# Substitutions in a minibinder against a Gemmobacter anti-sigma factor antagonist

The target was an anti-sigma factor antagonist from Gemmobacter, or possibly one domain of it. Its binding site lay across helices and adjoining loops, where hydrophobic side chains sat among small polar and basic residues.

Target sequence: MHFATHILNGITFVTPDAARLDASTAPALREMLVGCLDAGAQSVVLDLTGVTFLDSSALGALIAAAKRAGRNGPFAVCGVQPAVARLFALTHMDRVFTVHPSKAEALARSTA

Starting minibinder, 65 residues: SEEEEELRRKLKKIFKELHEVLKNPEKYGLTENQVKFLKEIARILREAIREPGPDPEVDEMYDEL

Predicted complex (target, then binder):
């Protein structure tokens, strides 16, 4: 499991190179997200644009990142495809972390 | 911190809503796969809520599942 990372306007964007996030990838995902926050990143956005599947183990990694961030704002996701959006709606994840429709929206929010 | 307690309260509220749904899954039109998935999420939420310390209400509700 590999992640592309880049910083844009003070936001650390993390992009997984896999279409599927599940139990085999969740530990690496958690380590990457929490690691960025531990290193002092002020804002971390997970870019889910290429992700078509996300299971409970991966959701656990996202919840762990949100807990490490301590509040809404420092951790968010963007680019959520319809299947993942339904999962987030079913589990109320928009109450746990911010969900942006796109990377462009995530950037616009940080510059406003 | 106050922000950490606010997030914990949000996680607990979500847990309670999932618990309500899981008590009567047919009422909410859930498939077996959705029920299995939501039970896994409830477990994850319980563990996240317990991190600063046990929550007896959440623990009791979880044991019902």
């Amino acid at each position: 499991m590999h992640f592309a990372t880049h910083i844009l306007n003070g936001i650390t964007f993390v992009t997984p190179d896999a279409a599927r996030l599940d139990a085999s990838t969740a530990p690496a995902l958690r380590e990457m997200l929490v690691g960025c926050l531990d290193a002092g990143a002020q804002s971390v956005v997970l870019d889910l644009t290429g992700v078509t599947f996300l299971d409970s183990s991966a959701l656990g990694a996202l919840i762990a990142a949100a807990k490490r961030a301590g509040r809404n704002g420092p951790f968010a996701v963007c680019g959520v495809q319809p299947a993942v959006a339904r999962l987030f709606a079913l589990t109320h994840m928009d109450r746990v972390f911010t969900v942006h429709p796109s990377k462009a929206e995530a950037l616009a929010r940080s510059t406003a | 911190s106050e922000e950490e307690e606010e997030l914990r309260r949000k996680l607990k509220k979500i847990f309670k809503e999932l618990h309500e749904v899981l008590k009567n899954p047919e009422k909410y039109g859930l498939t077996e796969n959705q029920v299995k998935f939501l039970k896994e999420i409830a477990r994850i939420l319980r563990e996240a809520i317990r991190e600063p310390g046990p929550d007896p209400e959440v623990d009791e509700m979880y044991d019902e599942l």

The binder's first helix laid Leu7, Leu11 and Ile14 against the target's Lys67, His92, Arg95 and Val96, with binder Glu3 meeting target Arg71. Its second helix brought Phe37, Leu38, Ile41 and Ile44 to the target surface around Ser56, Leu59, Leu90 and Thr91.

Each candidate was made from the best design so far, the parent, and compared with it. All structures and outcomes here were computed, and none was tested experimentally.

## Glu17Gln

Predicted binding after Glu17Gln was worse than the parent's. On the first helix, Glu17 had formed a salt bridge with target Arg95, which glutamine reduced to a hydrogen bond. The two side chains are similar in size, so the missing charge was the likely cost. A new salt bridge from binder Glu6 to target Arg71 did not make up for it.

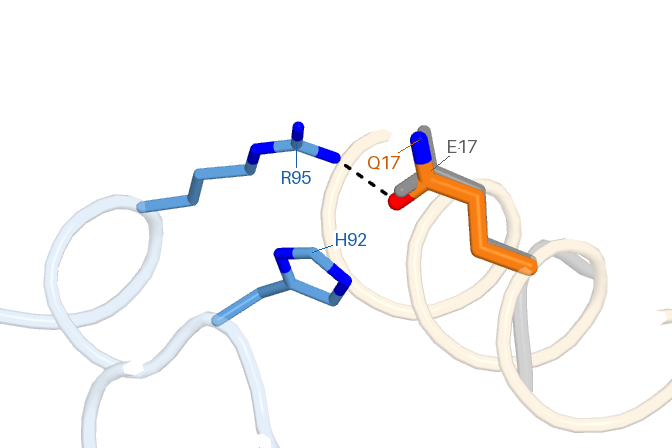
Glu17Gln beside target His92 and Arg95, with the old side chain in gray, the new one in orange and the target's residues in blue. The close-ups each come from a single predicted structure, whose polar contacts are dashed; the text follows the consensus of the predictions, so the two can differ.

## Lys10Tyr

The computed outcome of Lys10Tyr was a large loss of binding. Lys10, on the first helix, had only grazed target Asn72 and Arg95, yet with tyrosine the binder could not be placed reliably. A rigid ring may have been hard to accommodate, though no contacts were available to confirm that.

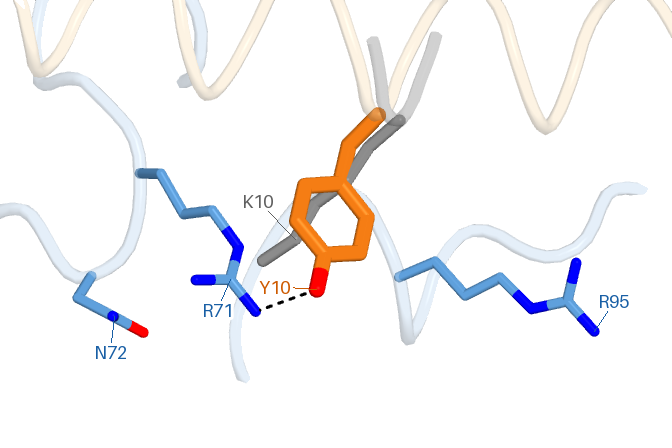
Lys10Tyr with target Arg71, Asn72 and Arg95.

## Glu4Lys + Val21Ile

Glu4Lys + Val21Ile weakened the modelled interaction. Binder position 4 lost its faint contact with target Gly70, while position 21, farther along the first helix, made no lasting contact either way. Binder Glu6 again paired with target Arg71. Lysine may have been unwelcome near this basic stretch of the target, but the substitutions were not separated.

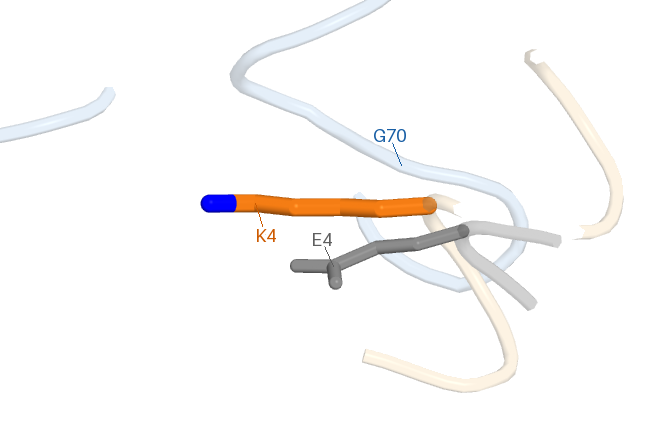
Glu4Lys next to target Gly70.

## Ile14Met

Ile14Met was expected to leave the binder holding the target far less tightly. Ile14 had rested against target His92 and Arg95 from the middle of the first helix, and methionine gave no dependable binding mode. Hydrophobicity alone was apparently insufficient, and the compact, branched shape of isoleucine probably mattered.

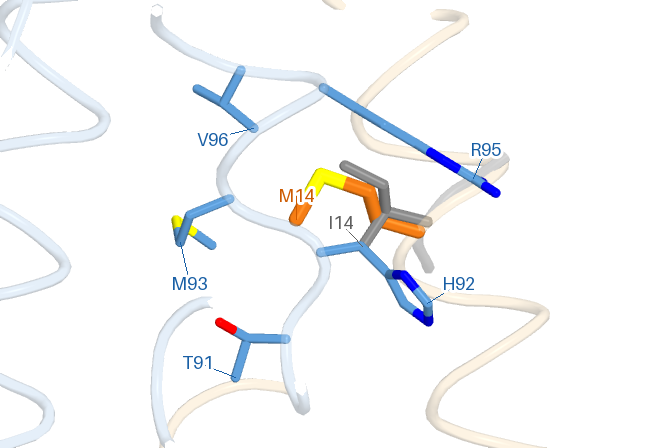
Ile14Met among target Thr91, His92, Met93, Arg95 and Val96.

## Lys10Ser + Glu17Ser

With Lys10Ser + Glu17Ser, predicted binding fell below the parent's. Ser10 gained a hydrogen bond to target Arg71, but Ser17 scarcely reached target Arg95, and binder Glu3, Leu11 and Glu40 lost packing. As with Glu17Gln, the broken salt bridge was a plausible contributor.

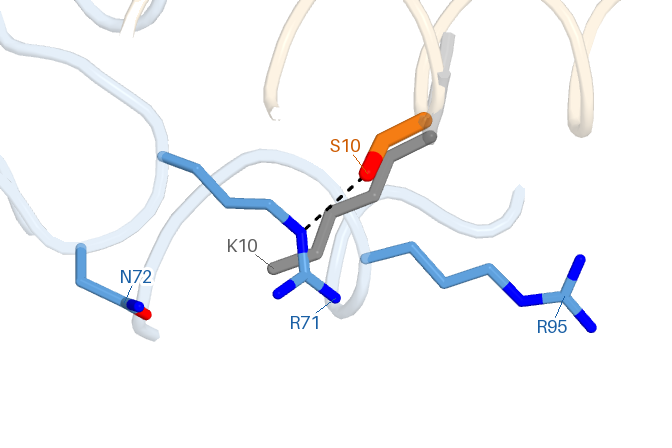
Lys10Ser near target Arg71, Asn72 and Arg95.

## Leu11Trp + Ile41Leu

Leu11Trp + Ile41Leu brought a large predicted loss of binding. Leu11 had lain against target Lys67 and Val96, and Ile41 against target Ser56, Leu59 and Thr91. With both helices altered, the complex had no trustworthy arrangement. The bulk of tryptophan, the shifted branch of leucine or both could have spoiled the fit.

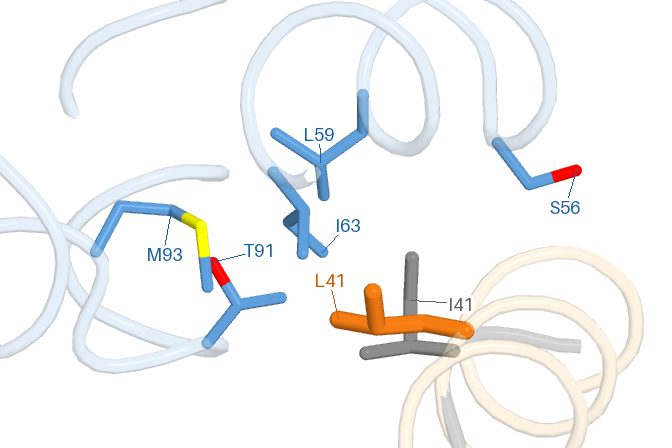
Ile41Leu with target Ser56, Leu59, Ile63, Thr91 and Met93.

## Glu4Gln

Glu4Gln strengthened the modelled interaction, and this candidate became the parent. Near the start of the first helix, glutamate had only brushed target Gly70. Gln4 settled against it, and their backbones formed a hydrogen bond. Since that bond did not involve the side chain, the neutral amide presumably helped by letting this end of the helix sit closer to the target loop.

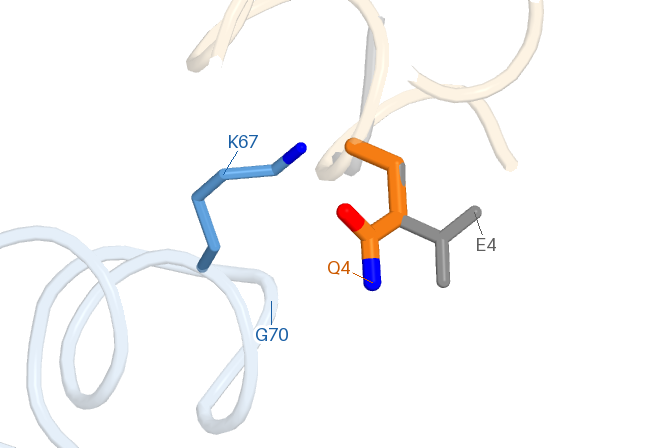
Glu4Gln beside target Lys67 and Gly70.

## Phe37Val

Phe37Val was predicted to leave the binder much less tightly bound. From the second helix, the ring had spanned target Asp55, Ser56, Leu59, Leu87 and Thr91. Valine was probably too short to cover that patch, and no reliable placement of the binder emerged.

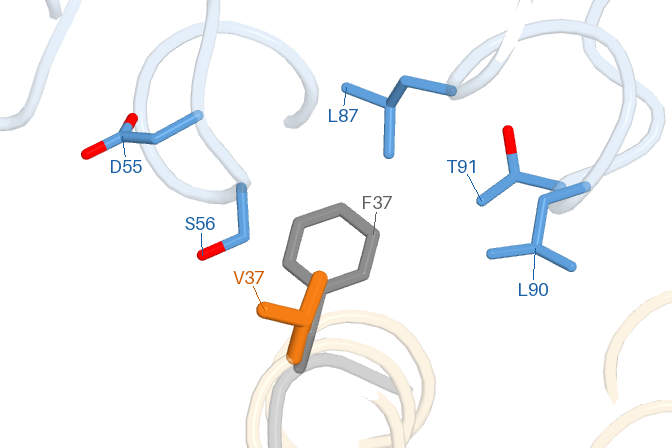
Phe37Val with target Asp55, Ser56, Leu87, Leu90 and Thr91.

## Glu3Ile + Phe37Tyr

Computed binding after Glu3Ile + Phe37Tyr was far worse than the parent's. Ile3 kept the contact with target Arg71 and added Gly70. Tyr37, however, had no stable hold on the patch that phenylalanine had covered, and nearby binder Glu40 and Ile44 lost packing. I suspect the added hydroxyl was costly to bury, although tyrosine was never tried alone.

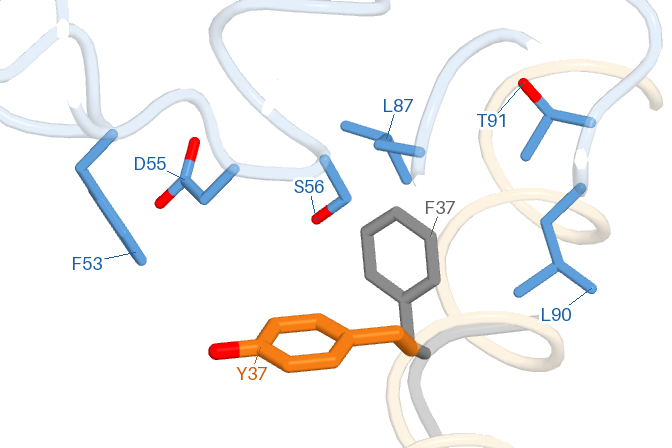
Phe37Tyr with target Phe53, Asp55, Ser56, Leu87, Leu90 and Thr91.

## Leu11Lys + Leu18Lys

The result of Leu11Lys + Leu18Lys was a steep drop in predicted binding. On the first helix, Leu11 had contacted target Lys67 and Val96, and Leu18 had skimmed target Leu90 and His92. The candidate could not be docked with confidence. Positive charges facing hydrophobic surface, one of them beside a target lysine, were a likely cause.

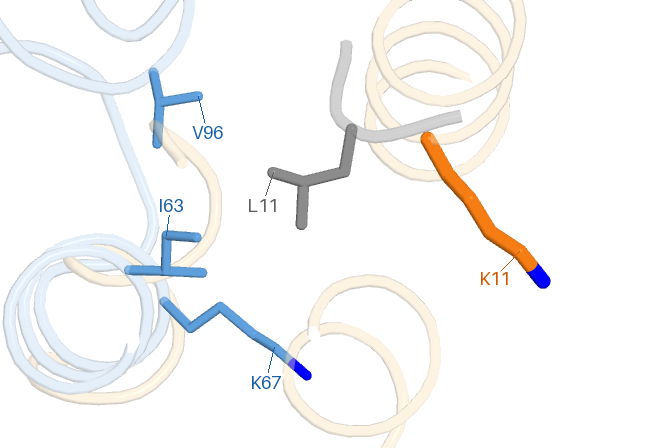
Leu11Lys laid onto the parent's pose, with target Ile63, Lys67 and Val96.

## Glu3Gly + Leu11Phe

Glu3Gly + Leu11Phe made the predicted interaction stronger, and both were carried forward. Phe11 retained leucine's contacts with target Lys67 and Val96 and also reached Ile63. Gly3 gave up the packing against target Arg71, staying only lightly in touch with that loop. The ring's wider hydrophobic coverage seemed the more natural explanation, but glycine may have contributed.

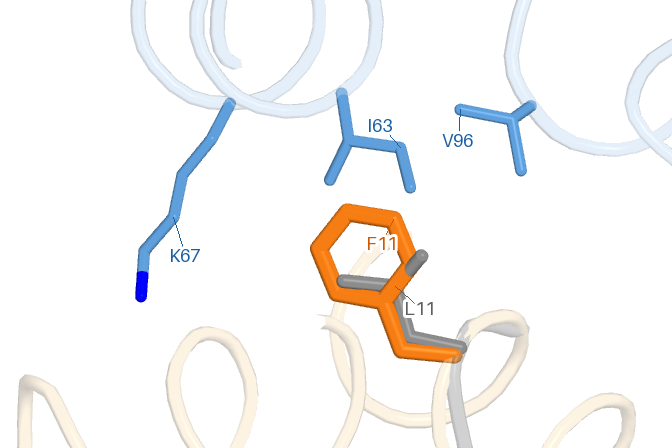
Leu11Phe among target Ile63, Lys67 and Val96.

## Ile14Leu + Phe37Ser

Ile14Leu + Phe37Ser was expected to loosen binding greatly. It reshaped the side chain facing target His92 and Arg95 and removed the ring lying against target Asp55, Ser56, Leu87 and Thr91. The binding mode became uncertain. Given Phe37Val, losing the ring might have sufficed, so this said little about leucine at position 14.

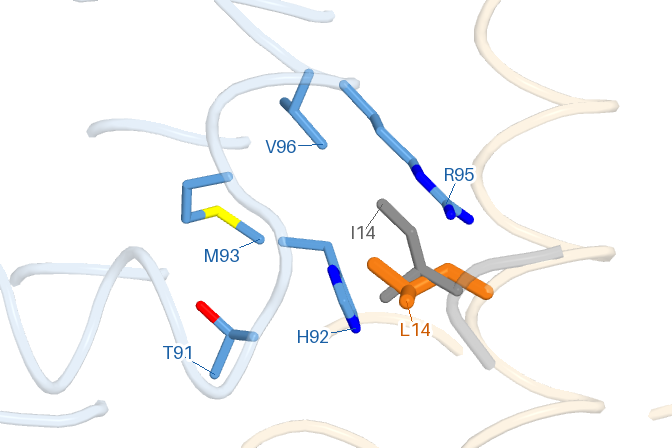
Ile14Leu with target Thr91, His92, Met93, Arg95 and Val96.

## Gly3Tyr + Leu45Ile

Predicted binding after Gly3Tyr + Leu45Ile was on par with that of the parent, which was retained. Tyr3 hydrogen-bonded to the backbone of target Ala66 and leaned on Gly70, while binder Gln4 lost its hold on that same glycine. One anchor may simply have replaced another. On the second helix, position 45 remained marginal to target Ile63, with isoleucine also grazing Met93.

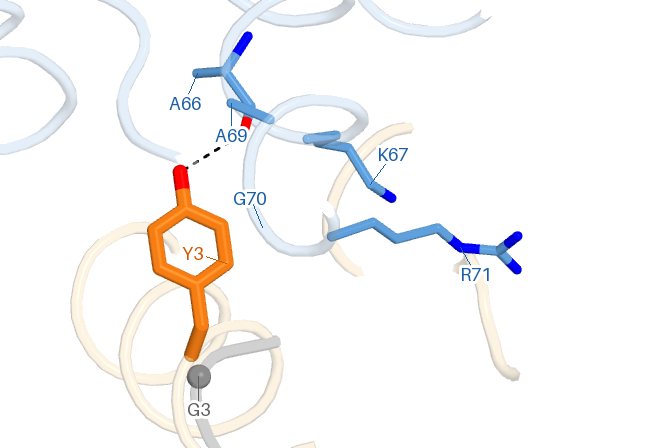
Gly3Tyr beside target Ala66, Lys67, Ala69, Gly70 and Arg71.

## Leu7Arg + Glu40Asn

Leu7Arg + Glu40Asn produced a large loss of computed binding. Arg7 still lay against target Lys67, and Asn40, on the second helix, kept the contact with target Ser56 and hydrogen-bonded to it. Binder Gln4 came away from target Gly70. These modest changes did not explain so large a loss, though repulsion between arginine and the basic target surface was possible.

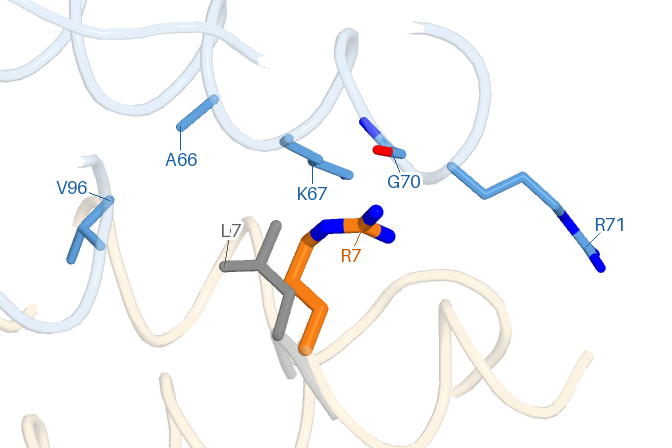
Leu7Arg with target Ala66, Lys67, Gly70, Arg71 and Val96.

## Leu7Met + Lys10Glu

Leu7Met + Lys10Glu strengthened the modelled interaction, and the pair passed into the parent. Where leucine had met target Lys67, the flexible Met7 lay against target Ala66, Gly70 and Val96. Glu10 replaced a loosely engaged lysine and formed salt bridges with target Arg71 and Arg95.

The start of the helix also adjusted. Binder Gly3 made a backbone hydrogen bond with target Arg71, binder Glu6 rested against that arginine, and binder Gln4 exchanged target Gly70 for a hydrogen bond to the Arg68 backbone. Better charge matching and better packing could each have contributed.

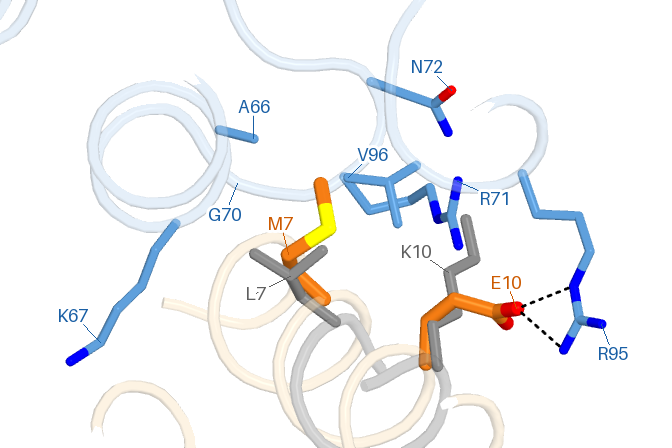
Leu7Met + Lys10Glu with target Ala66, Lys67, Gly70, Arg71, Asn72, Arg95 and Val96.

## Phe11Tyr + Phe37Ile

Phe11Tyr + Phe37Ile was predicted to leave a far weaker hold on the target. Tyr11 preserved the contacts with target Ile63, Lys67 and Val96, whereas Ile37 kept only a glancing contact with target Leu87 out of the whole patch. Binder Ile14 also lost target Met93. The contacts pointed to position 37, without ruling out a cost from the tyrosine.

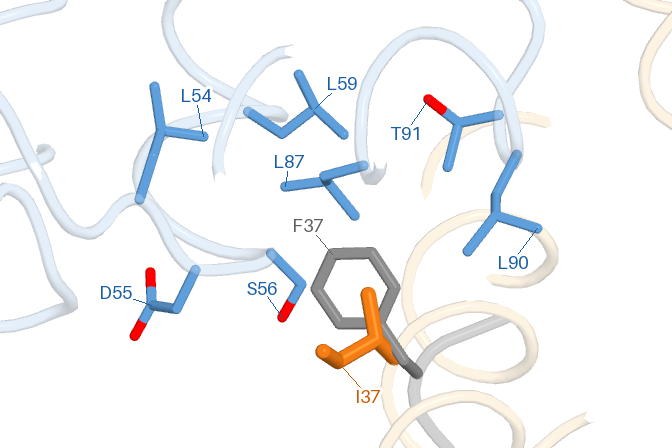
Phe37Ile with target Leu54, Asp55, Ser56, Leu59, Leu87, Leu90 and Thr91.

## Arg9Glu + Leu18Tyr

After Arg9Glu + Leu18Tyr, computed binding roughly matched the parent's, and neither was kept. Position 9 on the first helix had no persistent target contact with either charge. Tyr18 went beyond leucine's light touch, lying against target Thr91 and His92 and hydrogen-bonding to the Thr91 backbone. Binder Gln34 gained contact with target Leu90, but binder Ile41 and Ile44 lost packing against target Thr91 and Ser56, respectively, perhaps cancelling the gains.

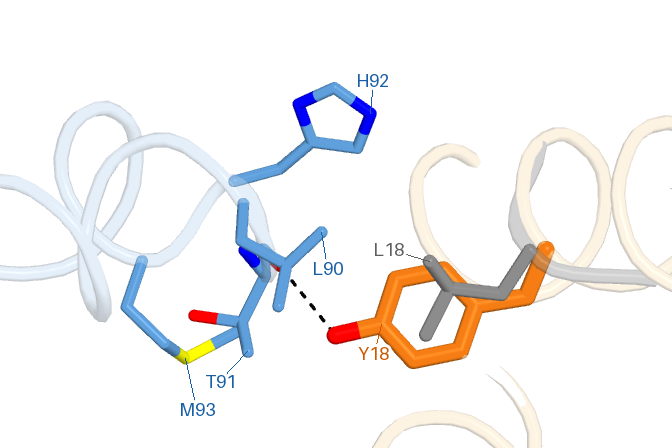
Leu18Tyr beside target Leu90, Thr91, His92 and Met93.

## Leu18Tyr + Gln34Glu

The outcome of Leu18Tyr + Gln34Glu was no real change in predicted binding, so the parent stood. Tyr18 repeated its contacts, and Glu34, on the second helix, sat against target Leu90, which glutamine had only brushed. Binder Ile41 again lost target Thr91, suggesting that tyrosine engaged this threonine at the second helix's expense.

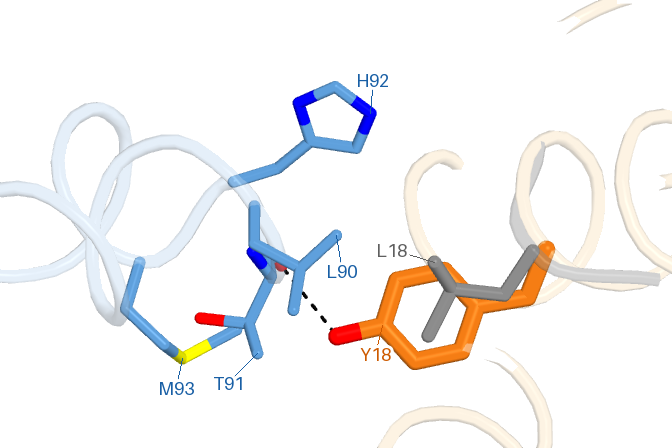
Leu18Tyr in this candidate, with target Leu90, Thr91, His92 and Met93.

## Lys13Arg + Ile14Phe

Lys13Arg + Ile14Phe greatly weakened the modelled interaction. Position 13 hardly reached target Arg95 with either residue. Phe14 added target Thr91 and Val96 to isoleucine's contacts with His92 and Met93. Meanwhile binder Met7 exchanged target Val96 for Arg71, and binder Glu10 lost its packing against that arginine. The ring may have crowded its neighbours on the first helix, consistent with the sensitivity to shape seen with Ile14Met.

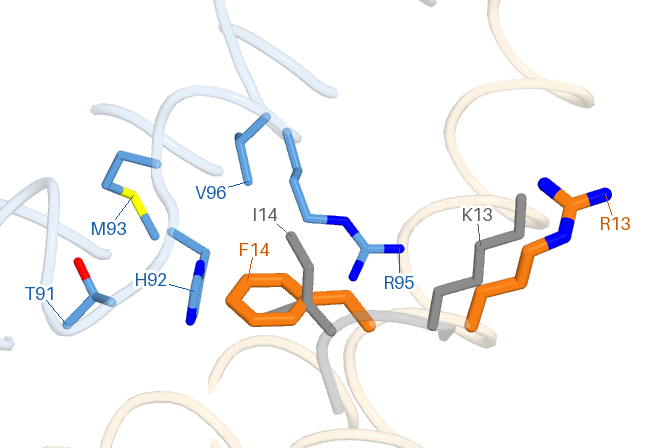
Lys13Arg + Ile14Phe with target Thr91, His92, Met93, Arg95 and Val96.

## The resulting design and what the target favored

The best design was the Leu7Met + Lys10Glu candidate, which carried Glu3Gly + Glu4Gln + Leu7Met + Lys10Glu + Leu11Phe in all. Its predicted binding was far better than the starting design's, and its interface was modelled with confidence.

Final sequence: SEGQEEMRREFKKIFKELHEVLKNPEKYGLTENQVKFLKEIARILREAIREPGPDPEVDEMYDEL

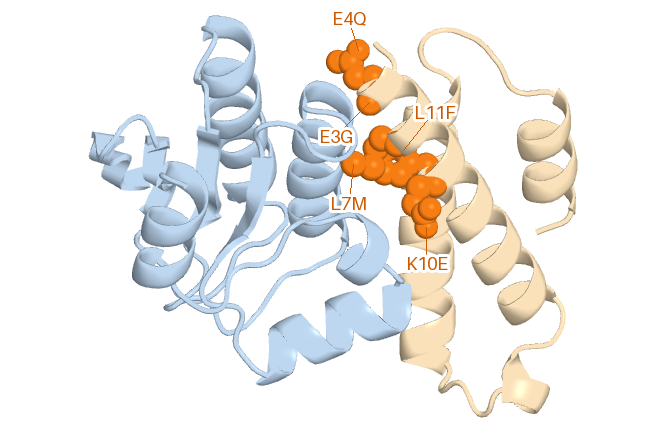
The whole final complex, with the target in pale blue, the binder in pale orange and the side chains that differ from the start as orange spheres.

The predictions favored a closely fitted hydrophobic face across two binder helices. On the second, Phe37 covered the target patch around Ser56, Leu87 and Thr91, supported by the aliphatic Leu38, Ile41 and Ile44. On the first, the preferred set was a flexible Met7, an aromatic Phe11 reaching target Ile63, and a compact Ile14 against target His92 and Met93, although Met7 and Phe11 each arrived with another substitution.

Around that face, they favored acidic side chains within reach of the target's basic ones: Glu10 with Arg71 and Arg95, Glu17 with Arg95, and the loop residue Glu51 with Lys67. A neutral glutamine suited binder position 4, while binder Gly3, Glu40 and Ala48 supplied further hydrogen bonds.

The changes to avoid, by these predictions, were replacing Phe37 or Ile14, removing the charge at 17 and putting tyrosine at 10. Paired substitutions also argued, less directly, against basic residues at binder positions 4, 7, 11 and 18. Tyrosine at 3 or 18 came with no net gain, so a new contact at the rim had to be weighed against whatever its neighbours gave up.